The target was cyclopentanol dehydrogenase from Rhodobacterales.

Target sequence: MSARTRRGTMKEGEMKLAGKVVLVTGGGRGIGAAIVRRFAAEGATVAIADIDTRPAEALAADLAGSATGAVFAVSLDVTRSDNWERVIADIAAAHGGVDVLINNAGIYENLPLEEVSDDAWDRMMEVNAKGPFLGARAVMPVMRKRGGGAIVNVSSMAGITGSRASHYSSSKGAVRLLTKSVALLGAPLIRCNSVHPGMVETEMAKAAVAAPGAREQRVAAIPLGRFADPSEIASVVVFLASDEASFITGAEIPVDGGGALA

Starting nanobody, numbered sequentially rather than by an antibody scheme: QVQLQESGGGVVGPGGSLRLACAFSGRGFSRYVMAWFRQTPGEERDFVAAINPIGDRASYGDFVEGRFTITRDNAKNTVNLQMNFLKPEDTADYYCAALRVRGDYDDEQYWGQGTQVTVSS

Structure prediction before any mutation:
């Protein structure tokens, strides 16, 4: 079997998500964009949801020449239930339903506990925790009607180990436990798992380690000796969403290069 | 509460050697990445060296060029920087730092007060 033959004539037969309809929140940048690219490469139809559609539209245009399924932007504020209802209904009307939901939209802020205002706390919980809840609630009836589905929640290692970013780590811990509830309620038709990234090469990470030595210190704390590429998070997300993960539900999967062990 | 105290600075001629030490007070030394930085007045800190919690992997700033060695002793809660073949350009305040990464973006970092190294021609 030649590599050229597999690339040219058998590409669709190797696509893990061909014919699947995938909704990715926060899909226009960072980890979300890598997730979108990987689902598109696996043959999925991909709705790229974001409150600001401009990066999502740019990504969809970039993928249009190579994707075998449709890739398109949708406007979604994950904190609003009416937005979720509209988006799910629109995707179901145009594409037959939703097979996979990736809850990746999130915000980050690190403040001392005494400096976290009520509004900052509420905003963090609305986006990072309520958003995935609203998504699961909206999508599960549609998934059941289609005979099943998969939900993957992008949490953080901060949701497992904690962190000094108290409202952030609380919101990601809530996602970790929400995942288990959705897994129980979705069984046997719907699987739900969380991924917990450590340090990942994003624009935010580049800014955080711009000072001399900052990168070297953080890398020294990681047993695998580097930050993850966003595609390495995306690979785990795609695996968990695919039929190859058919006996995995309610799991919390660290993708941190061993950082929590150190 | 973590506190770091550097020692071993001083004046040395070009080509000479110094050994800096950093004493770590507090709990959990073996969980921290330990590092050395240096700074001349009016400039940003330069990265010198870092060593992982276990002590078996170290990294160095490019200007070190094999001349410095960082080590740690987790039984004694100390970190050392052996500096050989010192150049006038190595004149700076040298700071010990301890860092523990929490979650995906959060750090817990502490700094010592510094020790002066002067390499005079």
């Amino acid at each position: 079997m030649s590599a050229r033959t597999r690339r040219g004539t058998m590409k669709e037969g190797e696509m893990k998500l061909a014919g699947k309809v995938v909704l990715v929140t926060g899909g226009g940048r960072g980890i979300g964009a890598a997730i979108v690219r990987r689902f598109a490469a696996e043959g999925a139809t991909v709705a790229i949801a974001d409150i600001d559609t401009r990066p999502a539209e740019a990504l969809a245009a970039d993928l249009a020449g190579s994707a075998t399924g449709a890739v398109f932007a949708v406007s979604l504020d994950v904190t609003r239930s009416d937005n979720w209802e509209r988006v799910i209904a629109d995707i179901a009307a145009a594409h037959g339903g939703v097979d996979v939901l990736i809850n990746n939209a999130g915000i980050y802020e690190n403040l001392p506990l005494e400096e976290v205002s009520d509004d900052a706390w509420d905003r963090m919980m609305e986006v990072n925790a309520k958003g995935p809840f609203l998504g699961a609630r909206a999508v599960m009836p549609v998934m059941r009607k289609r005979g099943g589905g998969a939900i993957v929640n992008v949490s953080s290692m901060a949701g497992i180990t904690g962190s000094r970013a108290s409202h952030y780590s609380s919101s990601k811990g809530a996602v970790r436990l929400l995942t288990k509830s959705v897994a129980l309620l979705g069984a046997p038709l719907i699987r739900c798992n969380s991924v917990h990234p450590g340090m990942v090469e994003t624009e935010m990470a580049k800014a955080a380690v711009a000072a001399p030595g900052a990168r070297e210190q953080r890398v020294a704390a990681i047993p695998l000796g580097r930050f993850a590429d966003p595609s390495e998070i995306a690979s785990v997300v795609v695996f968990l969403a695919s039929d190859e993960a058919s006996f995995i539900t309610g799991a919390e999967i660290p993708v941190d290069g061993g950082g929590a062990l150190a | 509460q973590v506190q770091l105290q550097e020692s071993g600075g001083g004046v040395v001629g070009p080509g000479g050697s110094l050994r800096l030490a950093c004493a770590f007070s507090g709990r959990g030394f073996s969980r921290y990445v330990m590092a050395w930085f240096r700074q001349t007045p009016g400039e940003e800190r330069d990265f010198v060296a870092a060593i992982n919690p276990i002590g078996d992997r170290a990294s160095y700033g490019d200007f070190v060029e094999g001349r410095f060695t960082i080590t740690r002793d987790n039984a004694k809660n100390t970190v050392n920087l052996q500096m050989n073949f010192l150049k006038p350009e190595d004149t700076a305040d040298y700071y010990c730092a301890a860092l523990r990464v929490r979650g995906d973006y959060d750090d817990e970092q502490y700094w010592g007060q510094g020790t002066q190294v002067t390499v005079s021609s």

Nothing was tested at the bench, so every structure and every effect on binding below is a model's prediction.

## Round 1: Positions 52 and 59

With asparagine 52 changed to histidine and serine 59 to alanine, both in the binder's CDR2, predicted binding was greatly diminished. Asn52 had rested against the target's Ala220, while Ser59 grazed Glu216 on the same helix. The variant could not be placed confidently, leaving no contacts to compare and no way to separate the two substitutions.

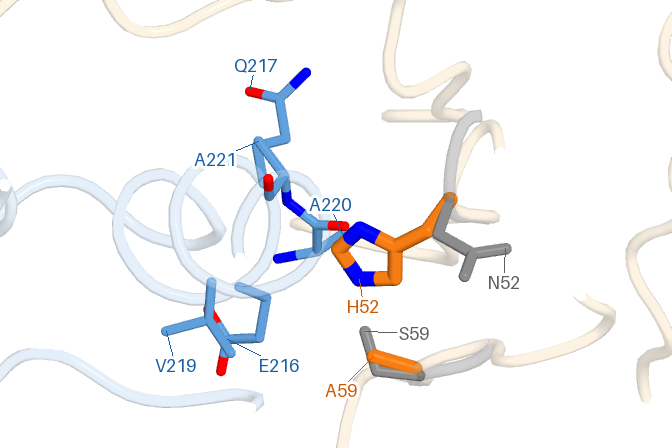
Asparagine 52 to histidine and serine 59 to alanine, laid onto the earlier pose near the target's Glu216 and Ala220, with old side chains gray, new ones orange and target residues blue. The close-ups each come from a single predicted structure, whose polar contacts are dashed; the text follows the consensus of the predictions, so the two can differ.

## Round 2: Position 59

For serine 59 to aspartate, the predicted call was worse than the running best, still the starting design. Asp59 made fuller contact with the target's Glu216, but this brought two negative charges together, a plausible source of the penalty. Elsewhere, the binder's Tyr105 lost its backbone hydrogen bond to the target's Arg218.

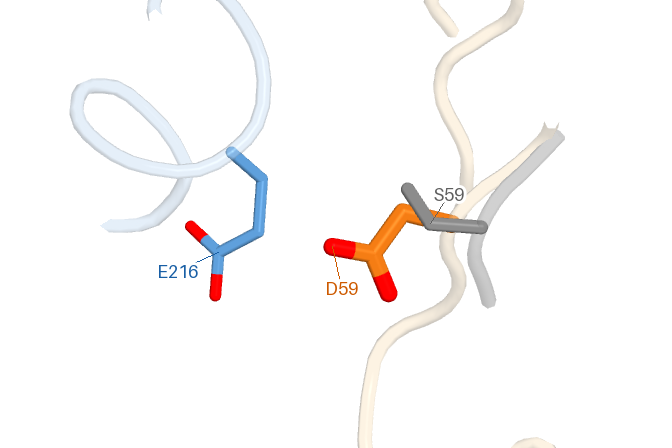
Serine 59 to aspartate, beside the target's Glu216.

## Round 3: Position 101

As a result of changing valine 101 to tryptophan in CDR3, much of the predicted affinity was lost. Val101 had nestled against the target's Arg218 and Ala221, and the variant found no reliable binding arrangement. The large indole ring was probably more than this space could hold.

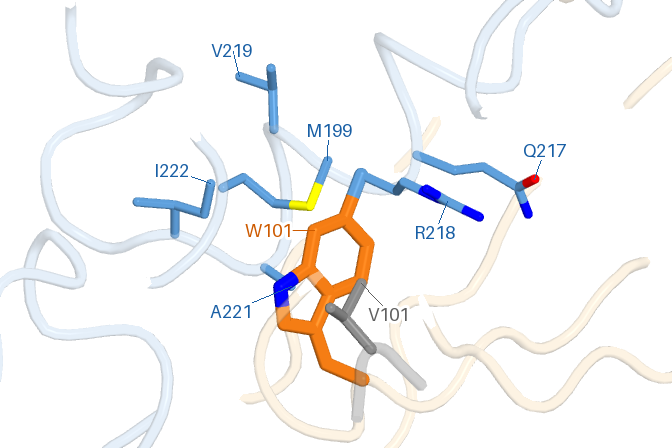
Valine 101 to tryptophan, with the target's Met199, Arg218 and Ala221.

## Round 4: Positions 103 and 104

Next came glycine 103 to tyrosine and aspartate 104 to tyrosine, which together sharply reduced predicted binding. In CDR3, Gly103 had skimmed the target's Met157, Ala158, Thr161 and Gly162. Asp104 had hydrogen-bonded to the target's Ser156 and Tyr168 and lain against Gly198.

The modelled complex became uncertain. Two aromatic rings may have crowded the site while removing a useful carboxylate, though neither substitution was tried alone.

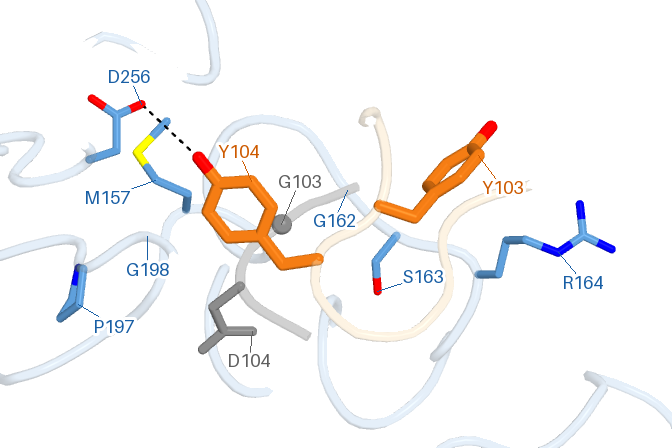
Glycine 103 to tyrosine and aspartate 104 to tyrosine, near the target's Met157, Gly162 and Gly198.

## Round 5: Position 59

Here serine 59 to glycine was examined, and predicted binding was severely weakened by it. No dependable pose emerged. Losing a faint touch on the target's Glu216 hardly explained so large an effect, although glycine's flexibility might have loosened this part of CDR2.

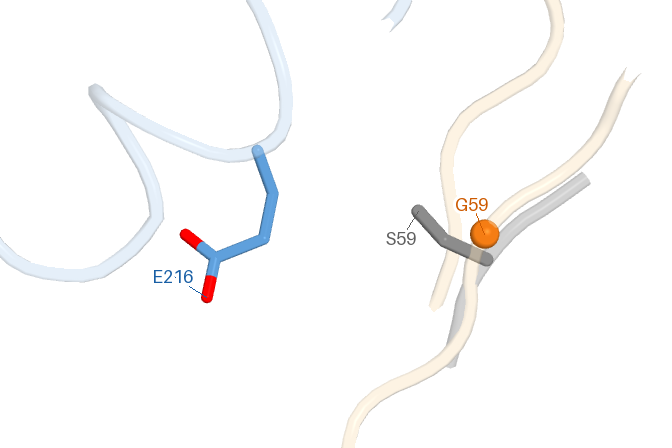
Serine 59 to glycine, beside the target's Glu216.

## Round 6: Position 59

With serine 59 changed to isoleucine, modelled binding appeared enhanced. Where serine had only brushed the target's Glu216, isoleucine settled against Glu216, Val219 and Ala220. A larger nonpolar side chain seemed to suit this helix face, where it could cover hydrocarbon surface without adding charge. Ile59 was carried forward in the new running best.

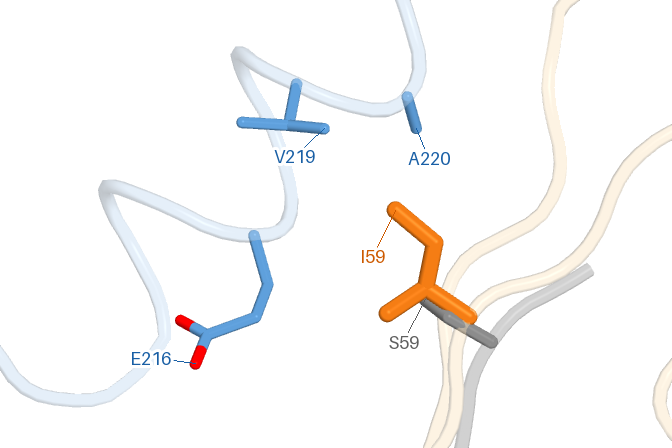
Serine 59 to isoleucine, with the target's Glu216, Val219 and Ala220.

## Round 7: Position 108

For glutamate 108 to serine in the binder's CDR3, the computed verdict was worse. Serine formed a hydrogen bond to the target's Arg164, which glutamate had met only lightly. However, the binder's Asp106 lost its salt bridge to that arginine, and Asp107 lost its backbone hydrogen bond to it. The new bond apparently did not repay the disruption next door.

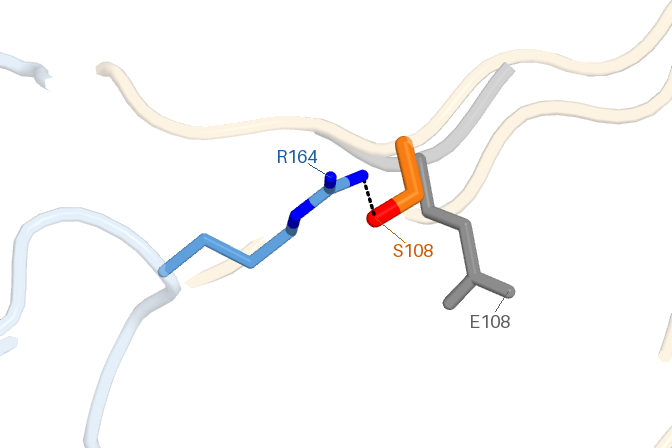
Glutamate 108 to serine, beside the target's Arg164.

## Round 8: Positions 101 and 109

After valine 101 was changed to alanine and glutamine 109 to glutamate, predicted affinity fell steeply. In CDR3, Ala101 kept no consistent contact where valine had met the target's Arg218. Glu109 scarcely reached the target's Gln217, to which glutamine had hydrogen-bonded, and the binder's Ile59 came away from Glu216. Either the shorter side chain or the lost amide could have been responsible.

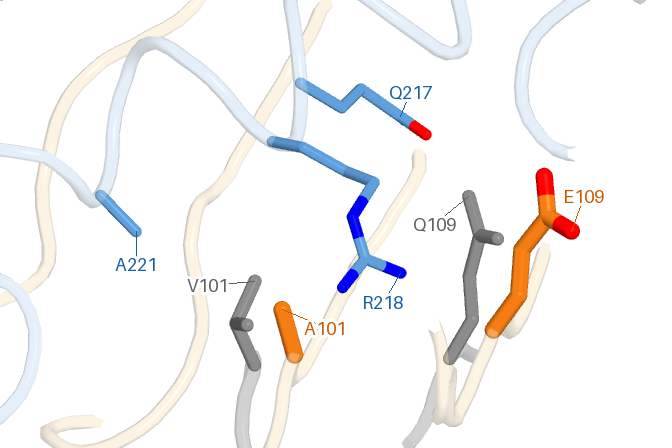
Valine 101 to alanine and glutamine 109 to glutamate, with the target's Gln217, Arg218 and Ala221.

## Round 9: Position 99

This round looked at leucine 99 to tyrosine in CDR3, and the prediction was stronger binding. Tyrosine kept leucine's contacts with the target's Gln217 and Arg218 and added a hydrogen bond to Arg218. A ring with a polar tip plausibly suited these long, polar side chains better than hydrocarbon alone. Tyr99 joined Ile59 in the running best.

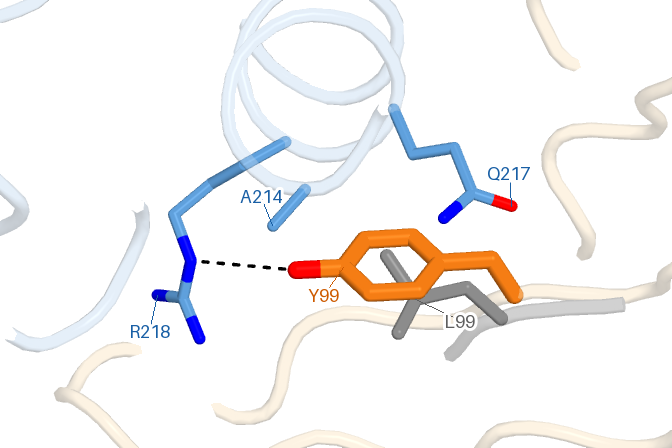
Leucine 99 to tyrosine, with the target's Ala214, Gln217 and Arg218.

## Round 10: Positions 50 and 105

Alanine 50 to leucine in CDR2 and tyrosine 105 to phenylalanine in CDR3 were examined together, and expected binding was greatly diminished. Leu50 pressed against the target's Glu216 and Gln217, whereas alanine had just grazed Ala220. Phe105 kept the target's Tyr108 and Met204 and gained Tyr168, but left Met199, Ala205 and Ala208.

Despite some new contacts elsewhere, the binder's Ala35, Phe47 and Arg57 lost interactions with the target's Gln217, Glu216 and Ala220, respectively. Leucine may have wedged the helix away, but its effect was not isolated.

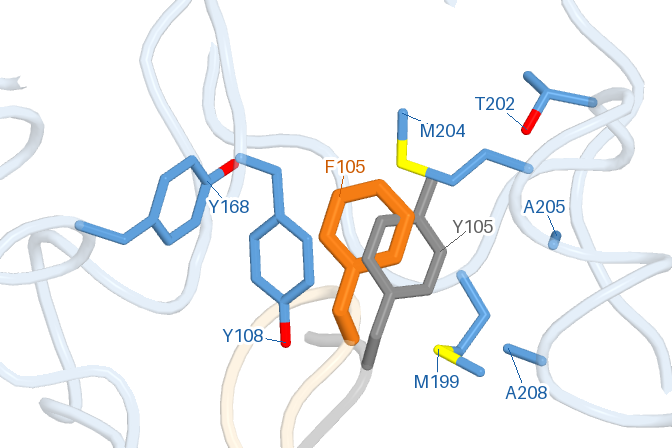
Tyrosine 105 to phenylalanine, with the target's Tyr108, Tyr168, Met199 and Met204.

## Round 11: Positions 53 and 105

With proline 53 changed to glutamate and tyrosine 105 to phenylalanine, predicted binding appeared far weaker. In CDR2, Glu53 made only glancing contact with the target's Ala220, as proline had, and with Ala221 and Ala262. Phe105 retained tyrosine's neighbours, so the contacts did not explain the drop. Phenylalanine was common to this round and the previous one, but never appeared alone.

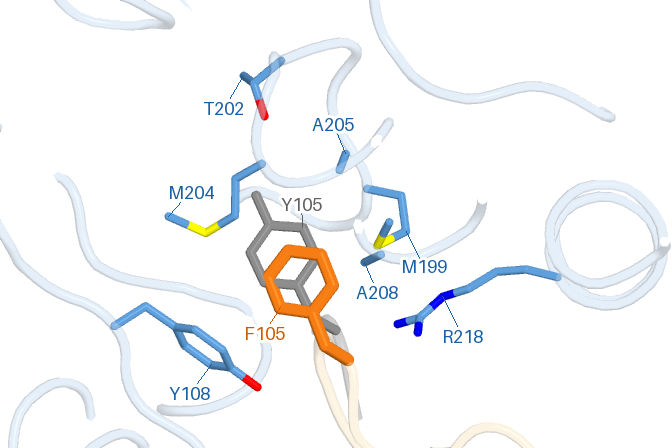
Tyrosine 105 to phenylalanine, with the target's Tyr108, Met199, Met204 and Ala208.

## Round 12: Positions 101 and 105

For valine 101 to isoleucine together with tyrosine 105 to tryptophan, the predicted call was better. Ile101 lay against the target's Met199 and Ala221 rather than Arg218. Trp105 kept the target's Met199, Ala205 and Ala208, traded Tyr108 and Met204 for Arg218 and Phe227, and hydrogen-bonded to Arg218 through its own backbone.

The binder's Asp107 also gained a salt bridge to the target's Arg164, although Arg57 lost its bond to Ala220. The pair may have filled this largely hydrophobic region more snugly, and both substitutions entered the running best.

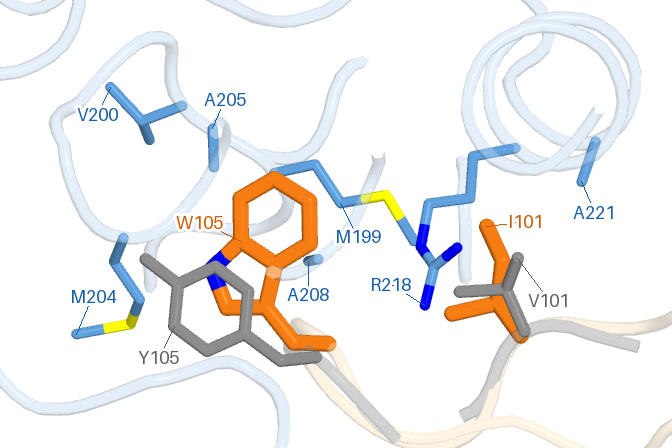
Valine 101 to isoleucine and tyrosine 105 to tryptophan, with the target's Met199, Ala205, Arg218 and Ala221.

## Round 13: Position 59

When isoleucine 59 was changed to leucine, predicted affinity was essentially neither gained nor lost. Leucine stayed on the target's Glu216 but gave up Val219 and Ala220, and the binder's Asp104 no longer leaned on the target's Tyr168. This suggested that nonpolar bulk at position 59 mattered more than the exact contacts. Ile59 was kept.

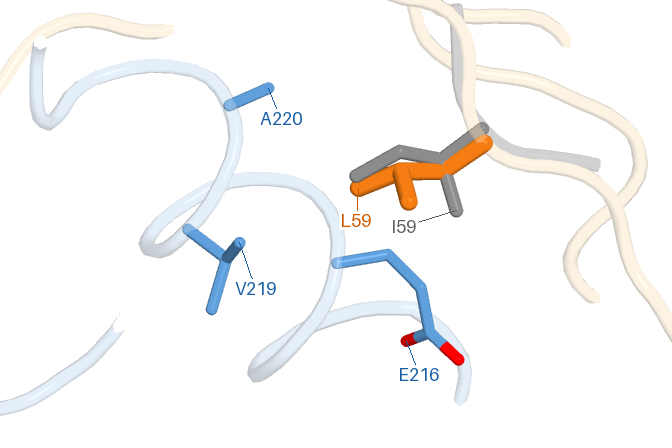
Isoleucine 59 to leucine, with the target's Glu216, Val219 and Ala220.

## Round 14: Position 105

This round took tryptophan 105 back to tyrosine, which did little to predicted binding. Tyrosine regained the target's Tyr108 and Met204, left Phe227 and kept the backbone hydrogen bond to Arg218. The binder's Ile101 shifted from Met199 to Arg218. Since either ring served, Ile101 probably supplied most of the gain in round 12. Trp105 stayed in the running best.

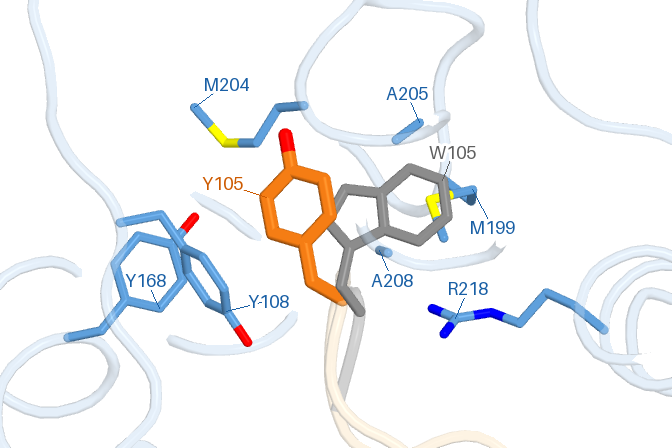
Tryptophan 105 to tyrosine, with the target's Tyr108, Met199, Met204 and Arg218.

## The final design

The best design overall came from round 12 and carried Ile59, Tyr99, Ile101 and Trp105. It was predicted to bind far better than the start, with a confidently modelled interface.

Final sequence: QVQLQESGGGVVGPGGSLRLACAFSGRGFSRYVMAWFRQTPGEERDFVAAINPIGDRAIYGDFVEGRFTITRDNAKNTVNLQMNFLKPEDTADYYCAAYRIRGDWDDEQYWGQGTQVTVSS

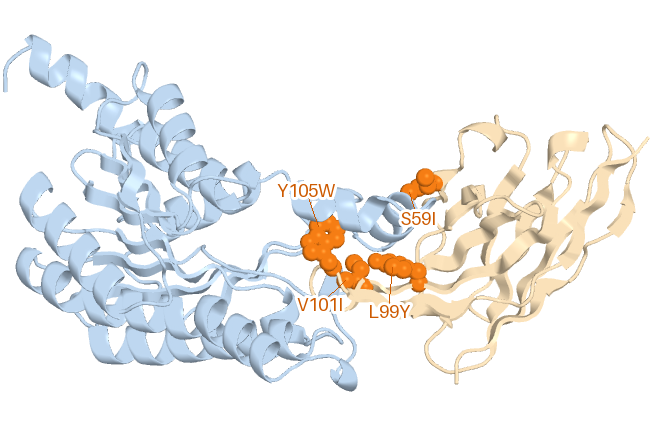
The final complex, with the target pale blue, the binder pale orange and the side chains that differ from the start as orange spheres.

## What this target wants

The predictions favored a binder that covered the target's surface from Gly213 to Ala221, using Val33, Ala35, Phe37 and Phe47 along with the substituted positions. They preferred isoleucine or leucine at binder position 59 and tyrosine at 99. Position 101 seemed to suit a medium-sized aliphatic residue, with isoleucine the best tried, while 105 accepted tryptophan or tyrosine.

The best model also retained a polar network. The binder's Asp104 bonded to the target's Ser156 and Tyr168, Asp106 to Asn110 and Arg164, Asp107 to Arg164 and Arg218, and Gln109 to Gln217.

The predictions disfavored glycine or aspartate at binder position 59, tryptophan at 101 and serine at 108. With less certainty, because they were tried only in pairs, they also argued against Leu50, His52, Glu53, Ala59, Ala101, Tyr103, Tyr104, Phe105 and Glu109 in the binder.